# Designing a nanobody against HxsD

The target is the His-Xaa-Ser system protein HxsD from Mucilaginibacter sp. OK283.

Target sequence: MNKEEKIYELSGIVLRYLTKKITENLRRLYMDVDFQENNIILTAYFETEPSCIELDLLDDIVTNSMVAIADFSVEARVKLFEDFRYDEKHDDLIFAFFDETEYDYDL

Starting nanobody, numbered sequentially along the chain: DVQLVESGGGVVQPGGSLRLSCVASGYITSFRSMGWYRQAPGKEREKVAHIYRRNIFLYADSAKGRFTISRDESKNTVYLQMNSLRPEDTAAYYCRAEDDDTFTDYWGQGTLVTVSS

Modelled complex:
Amino acid sequence: MNKEEKIYELSGIVLRYLTKKITENLRRLYMDVDFQENNIILTAYFETEPSCIELDLLDDIVTNSMVAIADFSVEARVKLFEDFRYDEKHDDLIFAFFDETEYDYDL
Amino acid sequence: DVQLVESGGGVVQPGGSLRLSCVASGYITSFRSMGWYRQAPGKEREKVAHIYRRNIFLYADSAKGRFTISRDESKNTVYLQMNSLRPEDTAAYYCRAEDDDTFTDYWGQGTLVTVSS
Repeated sequence: MNKEEKIYELSGIVLRYLTKKITENLRRLYMDVDFQENNIILTAYFETEPSCIELDLLDDIVTNSMVAIADFSVEARVKLFEDFRYDEKHDDLIFAFFDETEYDYDL
Repeated sequence: DVQLVESGGGVVQPGGSLRLSCVASGYITSFRSMGWYRQAPGKEREKVAHIYRRNIFLYADSAKGRFTISRDESKNTVYLQMNSLRPEDTAAYYCRAEDDDTFTDYWGQGTLVTVSS
């Protein structure tokens, strides 16, 4: 299995664990895979500083994903969306809250 | 009784690196969060970096891209790797652990970091 196929497989597993874990404050969730260390990094962009409840929900995503993905460790990094730049590179986008300002009505 | 002991502070030139260590007398995985604060003279104590539970990492804007928090459970230790240090990073650095119960905090006594030429 090449790296791109593995990234797709891992993304599909992580995606399953978003159910009931998303609040309005979570704007984007990215995934990056370190194949050297077998480590998955989930980068979560929040609109405002996440509450303890929101951190517990993110921890559930991490923990459940790590149980399902036996060969990989999983961690998360928390950032504020005000720091987000659209030219950032990530292996995959797991979740993005719809943002009408990004929508191109002239498609 | 939970004790937090910091080490690794010192004097370094701008652009230099330091690694701070915080050794805990209790199991570090039993805390809701554990991490680093700093306080420069005449300023309020501010967050630098935290690990929430085991696998969630949070960084203040001032630390973003330059500092890395990590832990070693076998040594009951949390680390702060500080790279590309600037004079404005000069402060006393404090280890903090937040108990799983609300509002119970443990603080270390601090370690001084001075960045000057």

Every structure and outcome here is a model's prediction, and none comes from an experiment.

## CDR2 and the target's strand

In trial 1, as a result of N55S+F57L, predicted affinity decreases. The binder's Asn55 and Phe57, both in the CDR2 loop, form backbone hydrogen bonds to a target strand, at Ala76 and Val78. These bonds survive, so we look to the side chains. The shorter Ser55 no longer reaches the target's Val62, and Leu57 trades the target's Glu75 for Arg77. Poorer packing may be the cost, and the starting design remains the running best.

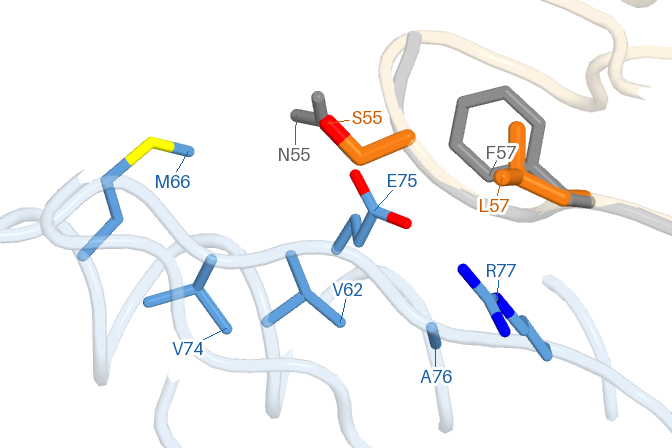
N55S+F57L near the target's Val62, Glu75 and Arg77, with old side chains in gray, new ones in orange and target residues in blue. Dashes in these pictures mark polar contacts in a single prediction; the text counts only contacts that most of the models share.

In trial 2, the binder bearing Y52W+F57I+L58R is predicted to engage the target far less tightly than the running best does. Originally, its Tyr52 lies against the target's Leu55 and Asp56 and hydrogen-bonds to the latter, while its Leu58 rests on the target's Leu55 and Val78. The variant has no reliable placement. Arginine may suit that greasy patch poorly, but we cannot separate the replacements.

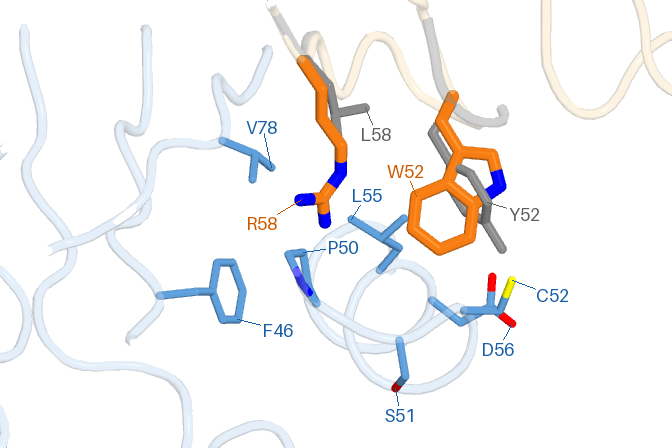
Y52W and L58R, laid onto the earlier pose, near the target's Leu55, Asp56 and Val78.

For trial 3, our model suggests that N55S+I56F greatly hinders recognition of the target. The binder's Ile56 normally sits against Leu58 and Asp59 of a target helix. A rigid ring might crowd that spot, though the variant's position is too uncertain to tell.

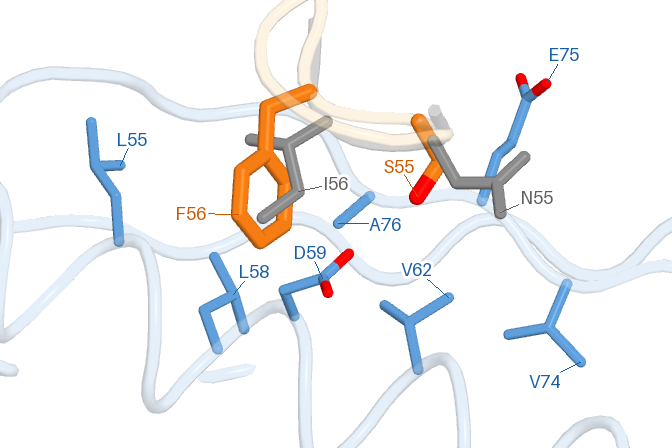
N55S+I56F near the target's Leu58, Asp59 and Val62.

In trial 4, grafting L58S+Y59D onto the running best improves its predicted grip on the target. The binder gives up Leu58's hydrophobic packing for a serine that only grazes the target's Glu49 and Val78. Its Tyr59 had no stable contact, and the new aspartate just brushes the target's Val78. These contacts do not explain the gain. We carry both replacements forward.

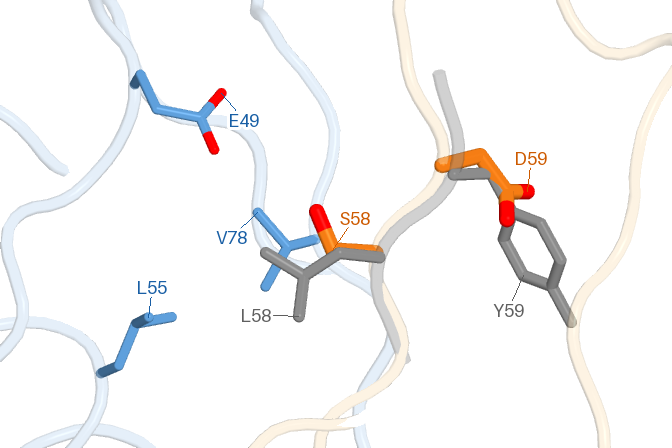
L58S+Y59D beside the target's Glu49, Leu55 and Val78.

## The helix around the target's Asp56

For trial 5, we check Y52I+I56M in silico, and it looks like a large downgrade. The binder's Met56 reaches more widely than isoleucine, adding the target's Leu55, Ala76 and Val78. But Ile52 cannot make tyrosine's hydrogen bond, and it loses touch with the target's Asp56. That polar anchor may be worth more than the added packing.

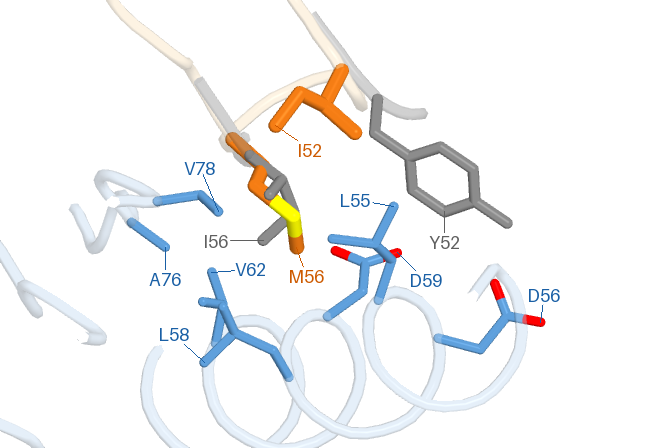
Y52I+I56M near the target's Leu55, Asp56 and Val78.

In trial 6, as a result of S30R+N55Y, computed affinity drops sharply. The binder's Ser30, in CDR1, has no lasting contact to lose, while its Asn55 lies against the target's Glu75. Both side chains grow considerably, but the model cannot dock the variant with confidence, so the cause stays open.

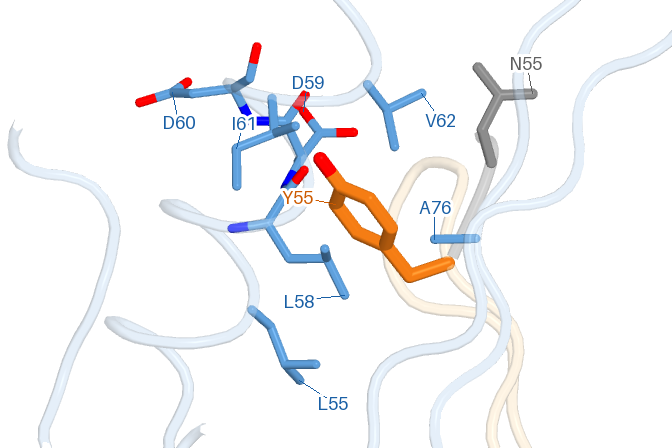
N55Y, laid onto the earlier pose, near the target's Asp59, Val62 and Ala76.

In trial 7, the binder bearing Y52V+F57H is expected to engage the target much less tightly than the running best does. Valine cannot hydrogen-bond to the target's Asp56, and histidine offers the target's Glu75 a smaller, more polar ring. Either could matter, and no dependable complex emerges to decide between them.

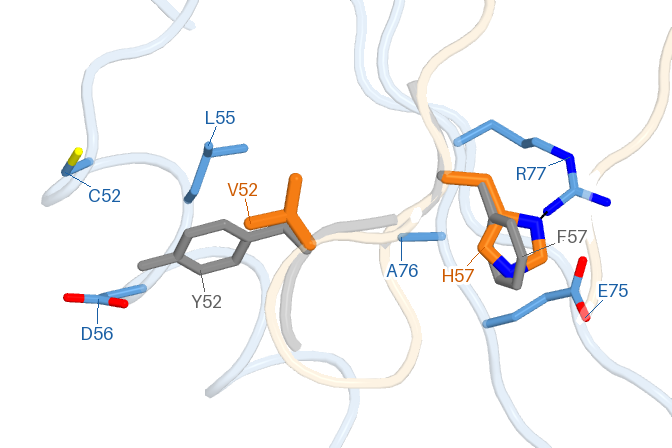
Y52V+F57H near the target's Leu55, Asp56 and Glu75.

For trial 8, our model suggests that R53K+F57L strongly hinders recognition. Like the arginine before it, the binder's Lys53 forms a salt bridge with the target's Asp56 and rests on its Asp59. Leu57 keeps the backbone bonds but again loses the target's Glu75. That lost packing may contribute, as may lysine's more limited hydrogen bonding.

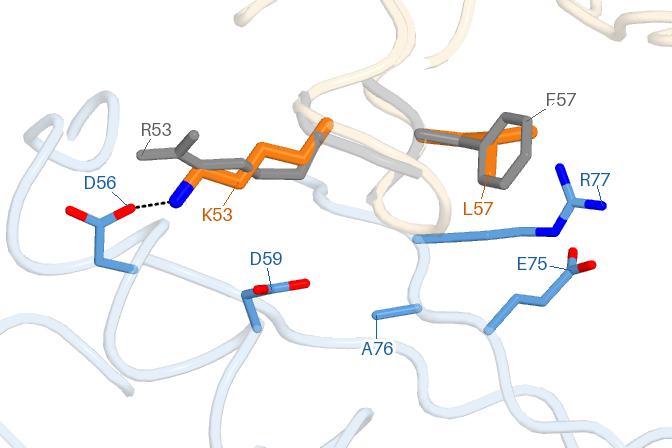
R53K+F57L near the target's Asp56, Asp59 and Glu75.

In trial 9, grafting R53K+I56E onto the running best greatly loosens its predicted grip, and no convincing binding arrangement remains. Glutamate brings a negative charge to where the binder's isoleucine met the target's Leu58 and Asp59. A hydrophobic neighbor and an acidic one are both plausibly poor company for it.

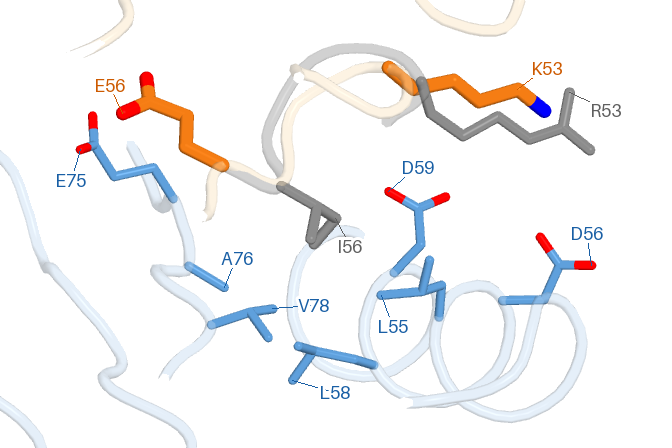
R53K+I56E, laid onto the earlier pose, near the target's Asp56, Leu58 and Asp59.

For trial 10, we check H50P+Y52H+D59N in silico, and it looks like a major downgrade. The binder's His50 and Asp59 touch the target only lightly, but proline can distort a strand, and histidine may be too short to replace Tyr52's bond to the target's Asp56. With no trustworthy structure, these remain guesses.

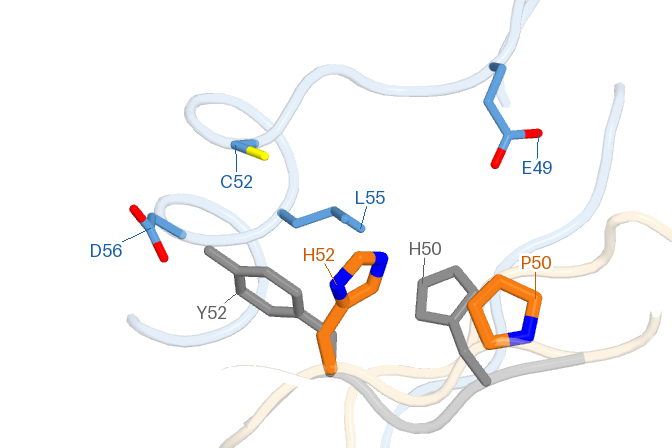
H50P and Y52H, laid onto the earlier pose, near the target's Glu49, Leu55 and Asp56.

In trial 11, as a result of R53Y+F57I, predicted affinity falls steeply. The binder's Tyr53 spreads along the target helix and hydrogen-bonds to its Asp56, but the salt bridge there is gone, and the binder's Tyr52 loses its own hold on that aspartate. Ile57, meanwhile, leaves the target's Glu75 for Arg77. Gains elsewhere, including a salt bridge from the binder's Lys47 to the target's Glu49, apparently fail to compensate.

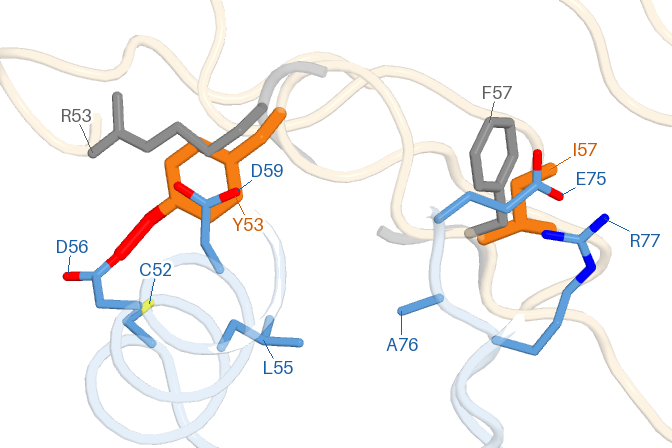
R53Y+F57I near the target's Asp56, Glu75 and Arg77.

## Between the helix and the strand

In trial 12, the binder bearing I56V+F57L is modelled to engage the target far less tightly than the running best does. Its Val56 keeps the target's Leu58 and Asp59 as partners, and its Leu57 shifts from the target's Glu75 to Arg77. Smaller side chains may fill the interface less well, but such modest contact changes hardly explain so large a loss.

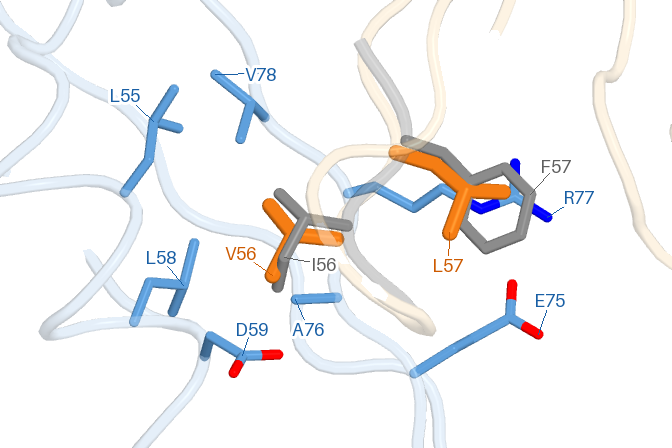
I56V+F57L near the target's Leu58, Asp59, Glu75 and Arg77.

For trial 13, our model suggests that I56E+F57V+S58R severely hinders recognition, and it finds no secure placement. The binder again brings glutamate toward the target's Asp59, while losing the ring that lay on the target's Glu75 and swapping a small serine for a long, charged arginine. Any of these could be responsible.

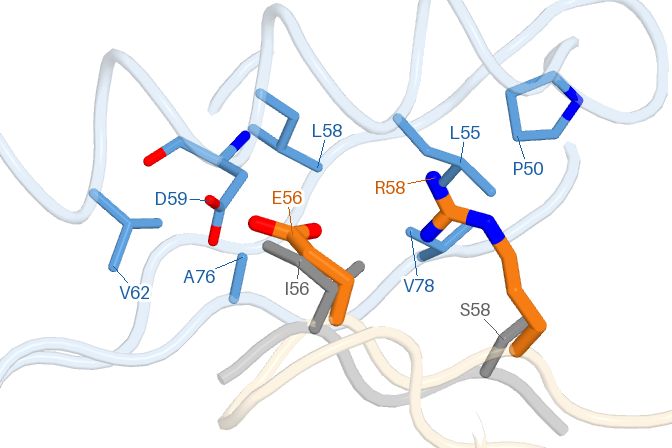
I56E and S58R, laid onto the earlier pose, near the target's Leu58, Asp59 and Val78.

In trial 14, grafting Y52W+N55Y onto the running best improves its predicted grip. The binder's Trp52 keeps tyrosine's packing and the hydrogen bond to the target's Asp56, and its larger ring also reaches the target's Cys52. Tyr55 retains the backbone bond to the target's Ala76 but leaves Glu75 to lie across Val62, Thr63 and Met66, a largely nonpolar helical surface that should suit a ring. Elsewhere, the binder's Lys64 gains a salt bridge to the target's Glu82, and its Ile69 a backbone hydrogen bond to the target's Arg77.

Notice that each replacement appeared earlier in a losing combination, so a poor result need not condemn every member. This pair joins the running best.

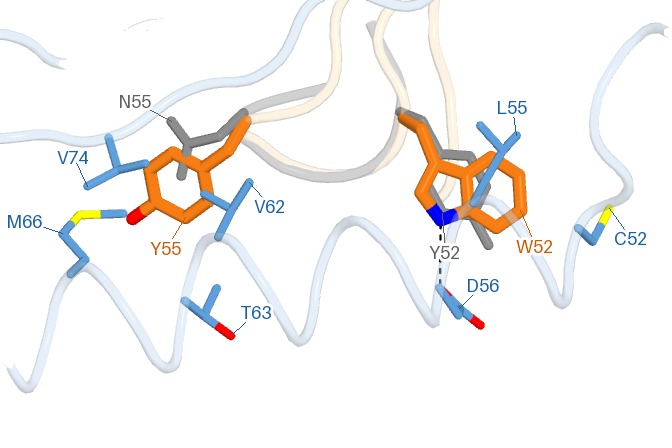
Y52W+N55Y near the target's Cys52, Asp56, Val62, Thr63 and Met66.

For trial 15, we check W52F+I56L in silico, and it looks like a downgrade. The binder's Phe52 is still aromatic, but it cannot hydrogen-bond to the target's Asp56 and no longer reaches Cys52. Leu56 gives up the target's Val62 and adds its Leu55, Ala76 and Val78. As in trial 5, broader packing seems not to repay the missing bond.

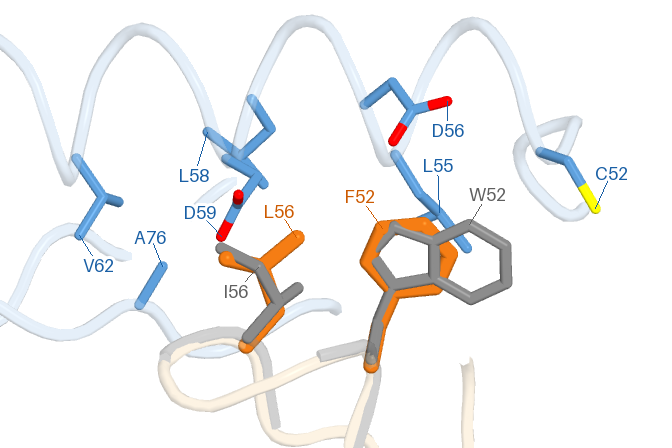
W52F+I56L near the target's Cys52, Leu55, Asp56 and Val62.

## The ends of CDR2 and the target's Val78

In trial 16, as a result of Y55F+F57Y+S58E, predicted affinity decreases greatly. The binder loses a hydroxyl at position 55, gains one by the target's Glu75 and Arg77, and puts a charge where serine now rests on the target's Val78. Burying that charge could be costly, but the predicted complex is too uncertain to assign blame.

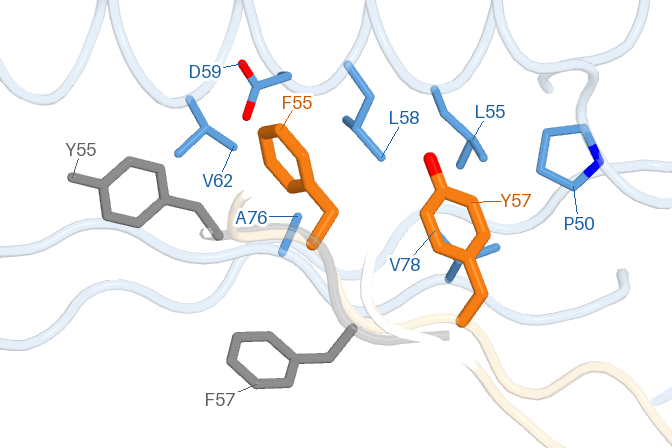
Y55F and F57Y, laid onto the earlier pose, near the target's Val62, Ala76 and Val78.

In trial 17, the binder bearing F57R+S58A is predicted to engage the target less tightly than the running best does. Its Ala58 rests on the target's Val78, as serine did. Arg57 gains a salt bridge to the target's Glu75, but it also lies close to the target's Arg77, and that repulsion may cancel the benefit. The binder's Lys64 also loses its bridge to the target's Glu82.

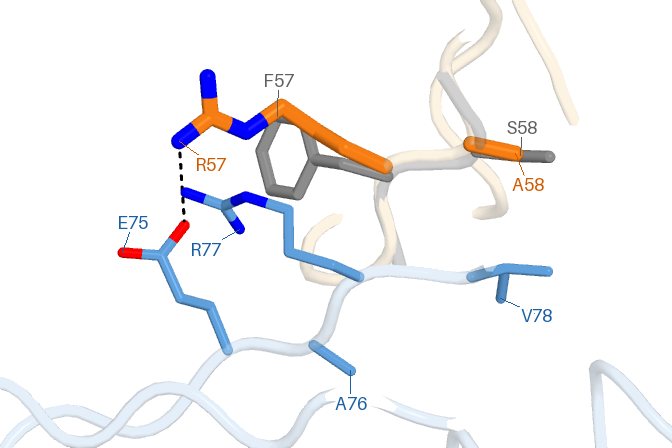
F57R+S58A near the target's Glu75, Arg77 and Val78.

For trial 18, our model suggests that H50Y+Y55F+D59F enhances recognition. Where the binder's His50 only skimmed the target's Leu55, Tyr50 packs against it and hydrogen-bonds to the target's Glu49. Phe55 keeps tyrosine's contacts, so that hydroxyl seems dispensable. The binder's Arg32, in CDR1, now also meets the target's Cys52.

There are costs: the binder's Asp59 had come to form a salt bridge with the target's Arg77, whereas Phe59 merely brushes Val78, and the binder's Lys64 loses the target's Glu82. Tyr50 is an appealing explanation for the net gain, but it is not tested alone. All three replacements go forward.

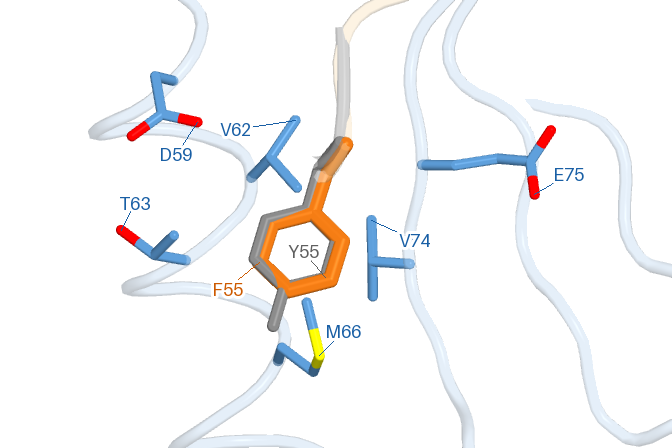
Y55F beside the target's Val62, Thr63 and Met66.

In trial 19, grafting R53K+S58R onto the running best loosens its predicted grip. The binder's Lys53 keeps the salt bridge to the target's Asp56, and Arg58 adds one to the target's Glu49 while staying against Val78. The contacts look favorable and do not account for the loss. Neither replacement is kept.

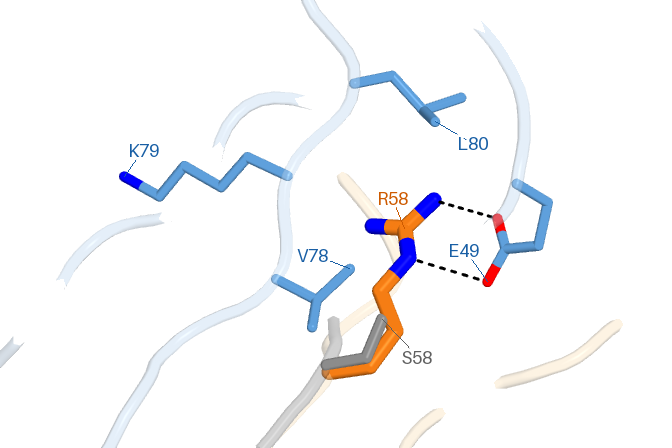
S58R near the target's Glu49, Val78 and Lys79.

## The whole interface

The overall best is the design from trial 18, which differs from the start by H50Y+Y52W+N55F+L58S+Y59F. It is predicted to bind far better than the starting nanobody, with a confidently modelled interface.

Final sequence: DVQLVESGGGVVQPGGSLRLSCVASGYITSFRSMGWYRQAPGKEREKVAYIWRRFIFSFADSAKGRFTISRDESKNTVYLQMNSLRPEDTAAYYCRAEDDDTFTDYWGQGTLVTVSS

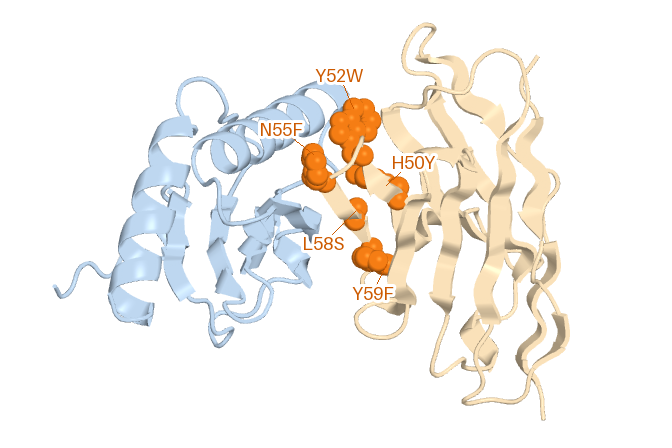
The final complex, with the target in pale blue, the binder in pale orange and the side chains that differ from the start as orange spheres.

So what does this target want? Every trial combines replacements, so our preferences at single positions are inferences.

The predictions favor an interface carried by CDR2, with backbone hydrogen bonds from binder positions 55 and 57 to the target's Ala76 and Val78. Along the helix, they favor a large ring at binder position 52 that can donate a hydrogen bond to the target's Asp56, with Arg53 forming a salt bridge to the same residue. They also favor an aromatic ring at binder position 55, covering the target's Val62, Thr63 and Met66. The binder's Tyr50 and Lys47 supply polar partners for the target's Glu49.

The binder's Ile56, against the target's Leu58 and Asp59, and its Phe57, against the target's Glu75, are best left alone, since every combination that replaces either fares worse. A small serine serves at binder position 58. The predictions disfavor losing the hydrogen-bond donor at position 52, exchanging Arg53, and putting glutamate at 56 or a charged side chain at 57 or 58, even when it offers a new salt bridge.